Designing a minibinder for a cupin domain

The target is a cupin type-1 domain-containing protein, and the sequence used here may be just one domain of it.

Target sequence: MFSAALVTVQPGAMRELHWHTTSDEWNFFLQGSARMTIFKAPSSSRTFDYTAGDVGYIEAAECHYIENTGTEDVIFLEVLQAPKFSDISVSQWLALTPRQVVKDTLHLPDSVLDKLPRDKTLIKPGNKNMTAIADGAGESSTAAAGAGKA

Starting design, a 66-residue minibinder: SREELEELLARAIRRALRRMFRKYGIRDVEIVVRVERNPDGTFDLEILVDDEPMEEFMARVKARYQ

Folding the sequences together gives this model.
């Protein structure tokens, strides 16, 4: 059994960095142009571009985001392989972690960390001018397995 | 309407899955998609591939292509 939600991402916005702890995720893209980067343990990431009719597949616990790279709404069906689940957003994770631990991890000033939202917001403003494929995707020494654009 | 959206999604899912399966060399499978909208606007889905739950089918496919 799967649970699903229709997600709309406006131009200039993104589905924030997050992961799901226990379920694989399928994304059925219906409209627009999207980009997703999936981080795979131990140290690889891959970036894919999607349009209508494409399928995204993300294994459980793999952190990712989905951004709108075009001029029309991105619409996709987010499908989770579970009757119930939770997701963990990176911003929420950091905001609810003791401040000194976050500072020791990221080396960021309090003025930046004070802006982290404690409330969960699934769709966030993105960088409208961000068009580069993530350079970190080329640092993996192992081939990515299984997941991504179908 | 609710029924129109459920049917639209079921067809879109089935079409996308068949395209993806074709890329993996998987042909001639029967794909059944059932979509039911919940009061909160989310959906429950059941997806069968040759009468097998898709999650079990995909676990075997993933093991083959690991």
């Amino acid at each position: 059994m799967f649970s699903a939600a229709l997600v709309t991402v406006q131009p200039g916005a993104m589905r924030e960095l997050h992961w799901h702890t226990t379920s694989d995720e399928w994304n059925f893209f219906l409209q627009g142009s999207a980009r997703m980067t999936i981080f795979k343990a131990p140290s690889s990431s891959r970036t894919f571009d999607y349009t209508a009719g494409d399928v995204g597949y993300i294994e459980a616990a793999e952190c990712h985001y989905i951004e709108n790279t075009g001029t029309e709404d991105v619409i996709f069906l987010e499908v989770l392989q579970a009757p119930k689940f939770s997701d963990i957003s990176v911003s929420q994770w950091l905001a609810l972690t003791p401040r000194q631990v976050v500072k020791d991890t990221l080396h960021l000033p309090d003025s930046v960390l004070d802006k982290l939202p404690r409330d969960k917001t699934l769709i966030k403003p993105g960088n409208k001018n961000m068009t580069a494929i993530a350079d970190g995707a080329g640092e993996s020494s192992t081939a990515a397995a299984g997941a991504g654009k179908a | 309407s609710r029924e129109e959206l459920e049917e639209l999604l079921a067809r879109a899912i089935r079409r996308a899955l068949r395209r993806m399966f074709r890329k993996y060399g998987i042909r001639d499978v029967e794909i059944v998609v059932r979509v039911e909208r919940n009061p909160d606007g989310t959906f429950d889905l059941e997806i069968l591939v040759d009468d097998e739950p898709m999650e079990e089918f995909m676990a075997r496919v993933k093991a083959r292509y690991q």

All structures and outcomes described here are model predictions, and none comes from an experiment.

The starting design lays two helices and a strand against a largely hydrophobic set of target strands. On the binder's second strand, Phe43 and Leu45 form backbone hydrogen bonds with the target's Ala4 and Phe2, respectively. Along the first helix, Leu5 meets the target's Leu6, Ile13 and Leu17 rest on its Phe28, and Met20 covers its Trp26 and Val55. From the second helix, Met54 and Met58 also lean on the target's Trp26, Glu55 lies against its Phe2 and Gln81, and Lys62 reaches its Tyr57.

Each mutant carries one or more swaps in the binder and is compared with the parent sequence, meaning the best design up to that point.

1. Met20 to His, Phe43 to Leu and Lys62 to Leu together come out behind in the prediction. In the parent, Met20 on the first helix covers the target's Trp26 and Val55, Phe43 on the strand lies over its Ala4, Leu6 and Leu77, and Lys62 on the second helix hydrogen-bonds to its Tyr57. The mutant cannot be placed reliably on the target, so it has no new contacts to read. His is more polar than Met, Leu is smaller than Phe, and a Leu side chain cannot hydrogen-bond as Lys does. Any of these could be responsible.

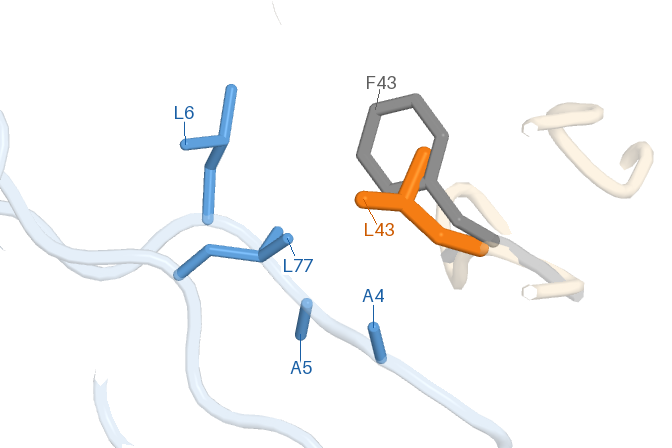
Phe43 to Leu, overlaid on the parent's pose near the target's Ala4, Leu6 and Leu77, with the old side chain in gray, the new one in orange and target residues in blue. Dashes in these pictures mark polar contacts in a single prediction; the discussion ignores those that don't recur across predictions.

2. Leu17 to Ile comes out behind the parent sequence in the prediction. Leu17 projects from the first helix onto the ring of the target's Phe28, and with Ile there the model settles on no dependable arrangement. The two side chains are equal in size and similarly hydrophobic, so shape is the likely issue. Ile branches right next to the backbone and may fit the ring less well.

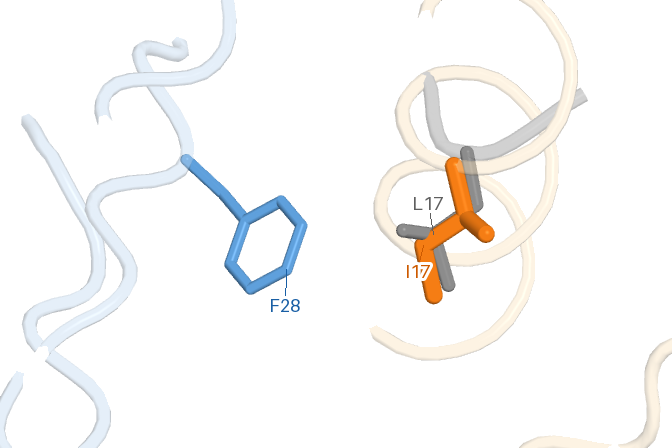
Leu17 to Ile beside the target's Phe28.

3. With Arg19 to Glu, Met20 to Phe and Lys62 to Phe, the mutant falls behind in the prediction, and its position on the target becomes uncertain. Arg19 on the first helix originally lies against the target's Gly53, and Glu would put a negative charge near the neighboring Asp54. Phe20 replaces a flexible chain with a rigid ring at the target's Trp26 and Val55, while Phe62 cannot keep the hydrogen bond to its Tyr57. Their effects cannot be separated.

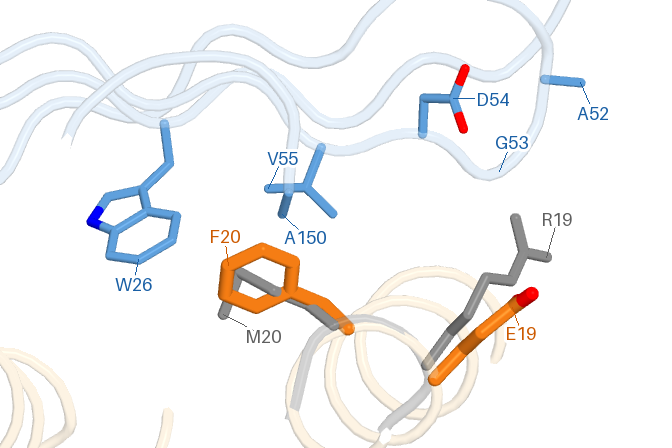
Met20 to Phe and Arg19 to Glu, overlaid on the parent's pose near the target's Trp26, Gly53, Asp54 and Val55.

4. Ile13 to Tyr, Arg19 to Glu and Leu45 to Tyr also leave the mutant behind in the prediction. Ile13 on the first helix fits against the target's Phe28 and Leu77, and Leu45 on the strand against its Ala4 and Val79. No trustworthy complex emerges after the swaps. Large rings with polar tips may crowd these hydrophobic sites, but the charge reversal near the target's Gly53 is present again and could matter as much.

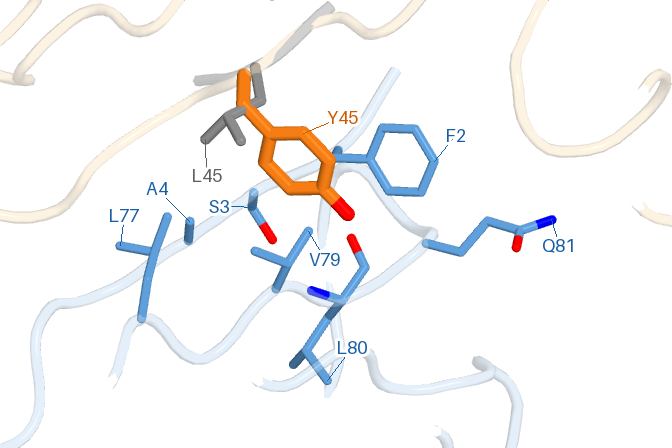
Leu45 to Tyr, overlaid on the parent's pose near the target's Phe2, Ala4, Leu77 and Val79.

5. Leu17 to Phe comes out behind in the prediction. Leucine's contact with the target's Phe28 gives way to an unresolved pose, even though aromatic rings often pair well. Taken with the Ile mutant, this suggests that the site needs the particular shape of Leu as well as its hydrophobicity.

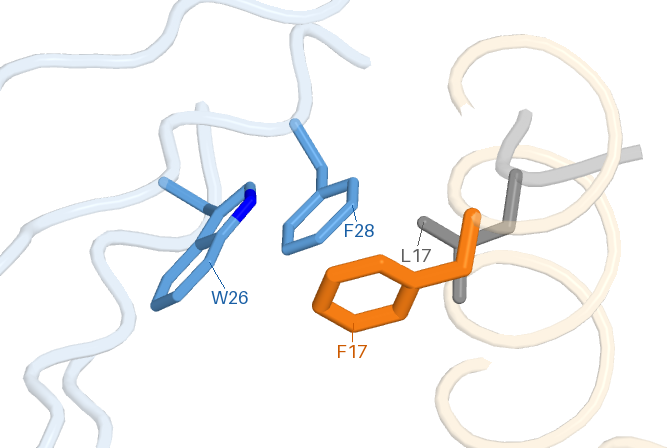
Leu17 to Phe near the target's Trp26 and Phe28.

6. The prediction puts Ile13 to Trp behind the parent sequence. Where Ile sat against the target's Phe28 and Leu77, the helix must now accommodate the largest side chain, and the model finds no convincing way to dock it. This single swap suggests that space at position 13 is limited.

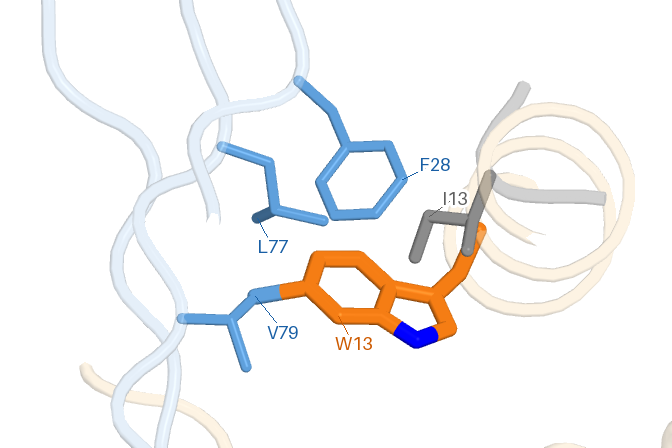
Ile13 to Trp near the target's Phe28, Leu77 and Val79.

7. Arg19 to Lys comes out about level in the prediction, so the parent sequence stays. Arg lies against the target's Gly53, whereas Lys forms a salt bridge with its Asp54. Both are long and positively charged, which probably suits this acidic spot. A new salt bridge does not by itself guarantee a better design.

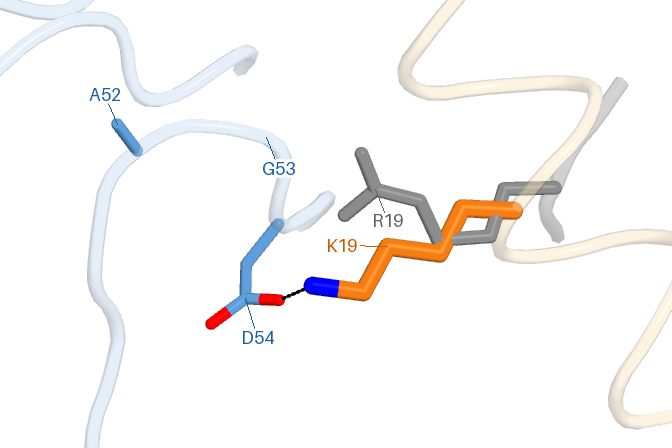
Arg19 to Lys near the target's Gly53 and Asp54.

8. Glu55 to Ala lands behind in the prediction. Although charged at its tip, Glu55 on the second helix has enough length to lie against the target's Phe2 and Gln81. Ala lacks both that reach and the polar end, and either loss may explain why the binder no longer has a well-defined position.

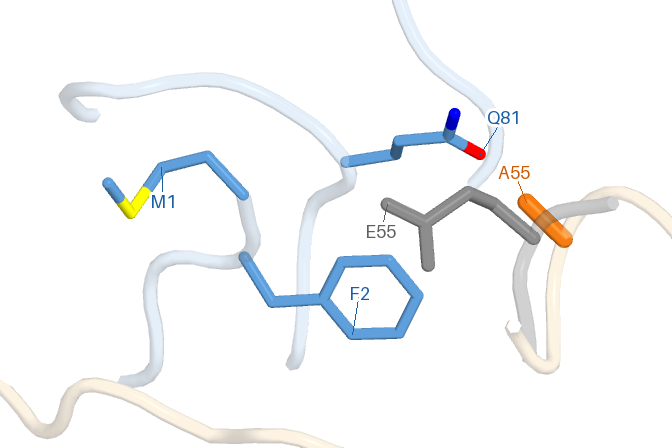
Glu55 to Ala near the target's Met1, Phe2 and Gln81.

9. Glu55 to Phe comes out behind in the prediction too. A ring might seem a natural partner for the target's Phe2, yet the model cannot seat this mutant with confidence. Since both a small and a large nonpolar replacement do worse, the site between the target's Phe2 and Gln81 probably suits a flexible chain with a polar tip.

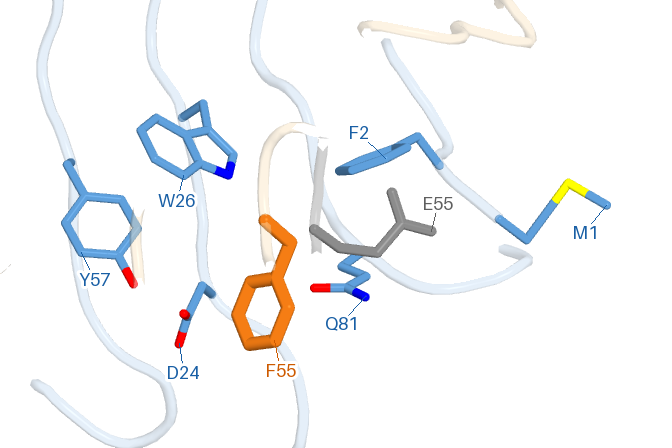
Glu55 to Phe near the target's Phe2, Trp26 and Gln81.

10. Ala16 to Pro drops the design behind in the prediction. Ala16 only grazes the target's Phe28, Gly53 and Val55, but it lies within the first helix, among residues that make firmer contacts. Pro has no backbone NH to donate and tends to kink a helix, a likely reason that the modelled pose becomes unreliable.

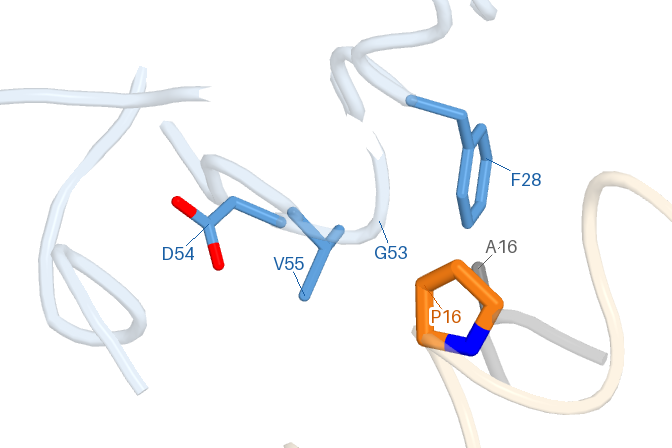
Ala16 to Pro near the target's Phe28, Gly53 and Val55.

11. Tyr24 to Arg finishes roughly even with the parent sequence in the prediction and is not kept. Tyr24, on the first helix, just brushes the target's terminal Ala150, and Arg makes no consistent contact. The binder shifts, and its Phe43 loses touch with the target's Leu6. Position 24 appears peripheral to the interface.

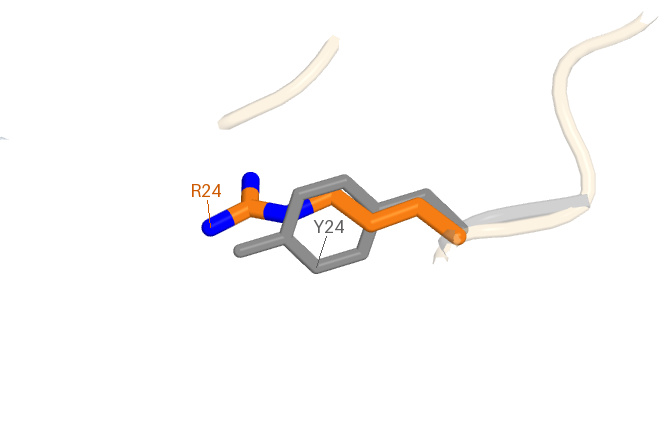
Tyr24 to Arg, with the old binder overlaid on the new pose and no target residue close enough to draw.

12. Ala12 to Gly comes out behind in the prediction. Ala12 makes only a glancing contact with the target's Leu30, yet without its methyl group the docking is uncertain. So light a contact hardly explains the result. Gly favors helices much less than Ala does, so the cost may lie in a less stable first helix.

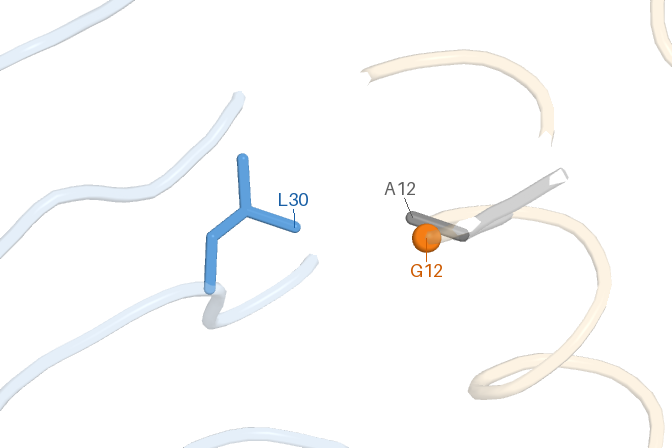
Ala12 to Gly beside the target's Leu30.

13. Combining Leu17 to Val, Met54 to Leu and Lys62 to Arg puts the mutant behind in the prediction. The original residues touch the target's Phe28, Trp26 and Tyr57, respectively, and the new ones cannot be positioned reliably. Val17 is a reasonable suspect because it branches like Ile, which did worse on its own. The two swaps on the second helix are not tested separately, however, so the cause remains open.

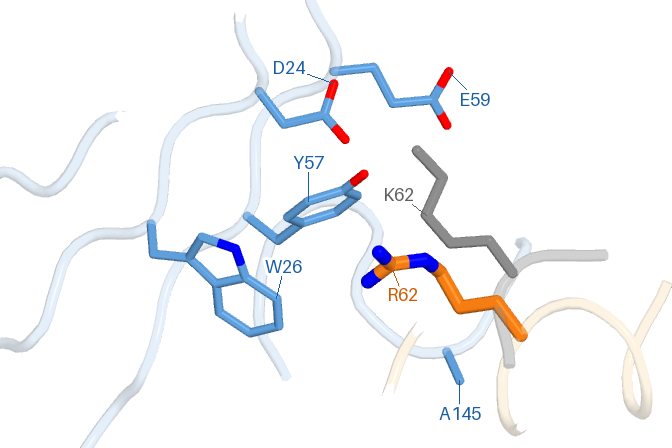
Lys62 to Arg near the target's Asp24, Trp26 and Tyr57.

14. Leu5 to Phe comes out behind in the prediction. Near the start of the first helix, Leu5 meets the target's Leu6 in a simple aliphatic contact. With Phe the model offers no secure placement, perhaps because the larger, flatter ring fits poorly there.

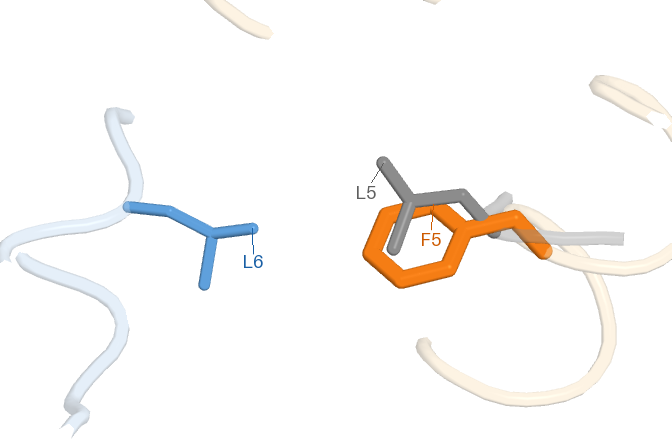
Leu5 to Phe beside the target's Leu6.

15. Leu8 to Tyr comes out far ahead in the prediction, and this mutant becomes the parent sequence. Leu8, on the first helix, has no consistent contact with the target, while the longer Tyr just reaches its Leu30. A ring with a hydroxyl can suit the rim of an interface, covering a hydrophobic side chain while still facing water. Even so, this faint contact does not account for so large a gain.

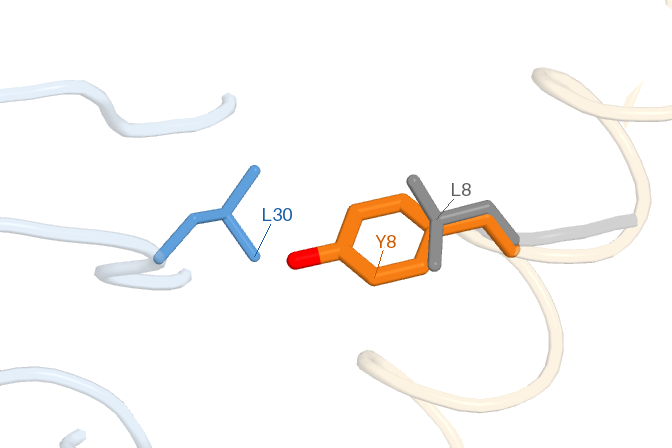
Leu8 to Tyr beside the target's Leu30.

16. Ile13 to Val, added to Tyr8, moves the design ahead in the prediction and is carried forward. Val keeps the contact with the target's Phe28 but no longer reaches its Leu77. The binder's strand adjusts as well: Phe43 leaves the target's Leu77, while Leu45 takes it up and stops packing against the target's Phe2 and Ala4. A smaller side chain may let the helix and strand settle more comfortably, which agrees with the poorer showing of the Trp13 and Tyr13 mutants.

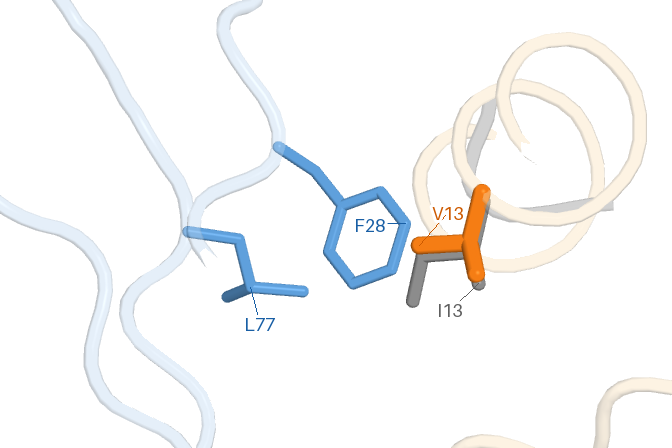
Ile13 to Val near the target's Phe28 and Leu77.

17. Ala16 to Gln, Met54 to Phe and Lys62 to Arg together come out ahead in the prediction, and all are kept. In this parent, Ala16 rests on the target's Phe28. Gln holds that contact, extends to Gly53 and hydrogen-bonds to the backbone of the target's Asp54, and unlike Pro it is comfortable in a helix. Phe54 takes over the methionine's contacts with the target's Phe2 and Trp26, setting a ring among rings. Arg62 retains the packing and hydrogen bond with the target's Tyr57 but lacks the salt bridge that Lys made to its Asp24. The binder's Glu55 also loses a hydrogen bond to the backbone of the target's Met1. The new bond from Gln16 and the aromatic packing of Phe54 are plausible contributors, but the gain can only be assigned to the set.

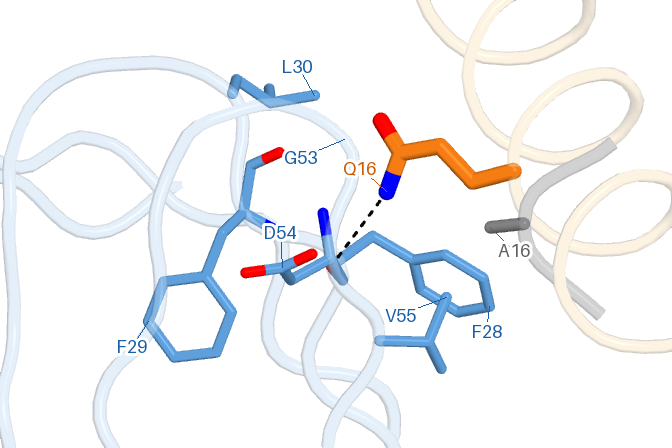
Ala16 to Gln near the target's Phe28, Gly53, Asp54 and Val55.

The best design overall carries Tyr8, Val13, Gln16, Phe54 and Arg62. It comes out far ahead of the starting design in the prediction, and its interface is modelled with confidence.

Final sequence: SREELEEYLARAVRRQLRRMFRKYGIRDVEIVVRVERNPDGTFDLEILVDDEPFEEFMARVRARYQ

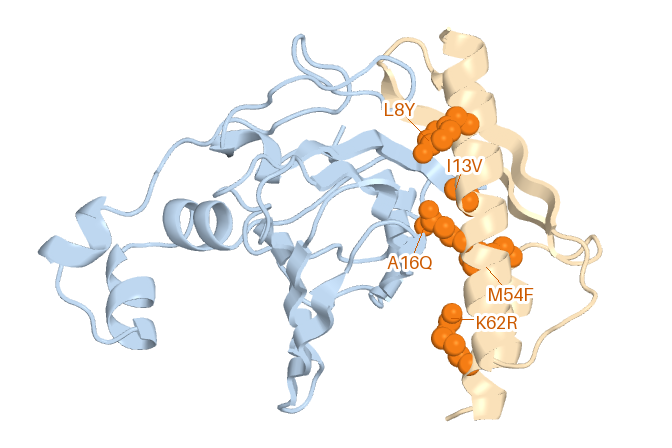
The whole final complex, with the target in pale blue, the binder in pale orange and the side chains that differ from the start as orange spheres.

For this target, the predictions favor a binder that pairs a strand with the backbone of the target's Phe2 and Ala4 and covers the nearby aromatic surface with well-fitted hydrophobic side chains. The binder's Phe43 and Leu45 provide the pairing and lie on the target's Ala4 and Val79. The target's Phe28 is best met by a small branched residue at binder position 13 and Leu at 17, and its Trp26 is covered by Met20, Phe54 and Met58.

Around that core, the predictions favor Tyr at binder position 8 near the target's Leu30, a positive side chain at 19, where Arg ends up in a salt bridge with the target's Asp54, and Glu at 55 against its Phe2 and Gln81. Gln16 and Arg62 supply hydrogen bonds to the target's Asp54 backbone and Tyr57, though they and Phe54 are supported only as a group.

The predictions argue against large rings at binder positions 5, 13, 17 and 55, against Ile at 17 or Ala at 55, and against Gly or Pro in the contacting stretch of the first helix. Glu at 19 and nonpolar residues at 62 are also doubtful, although they appear only in combination with other swaps.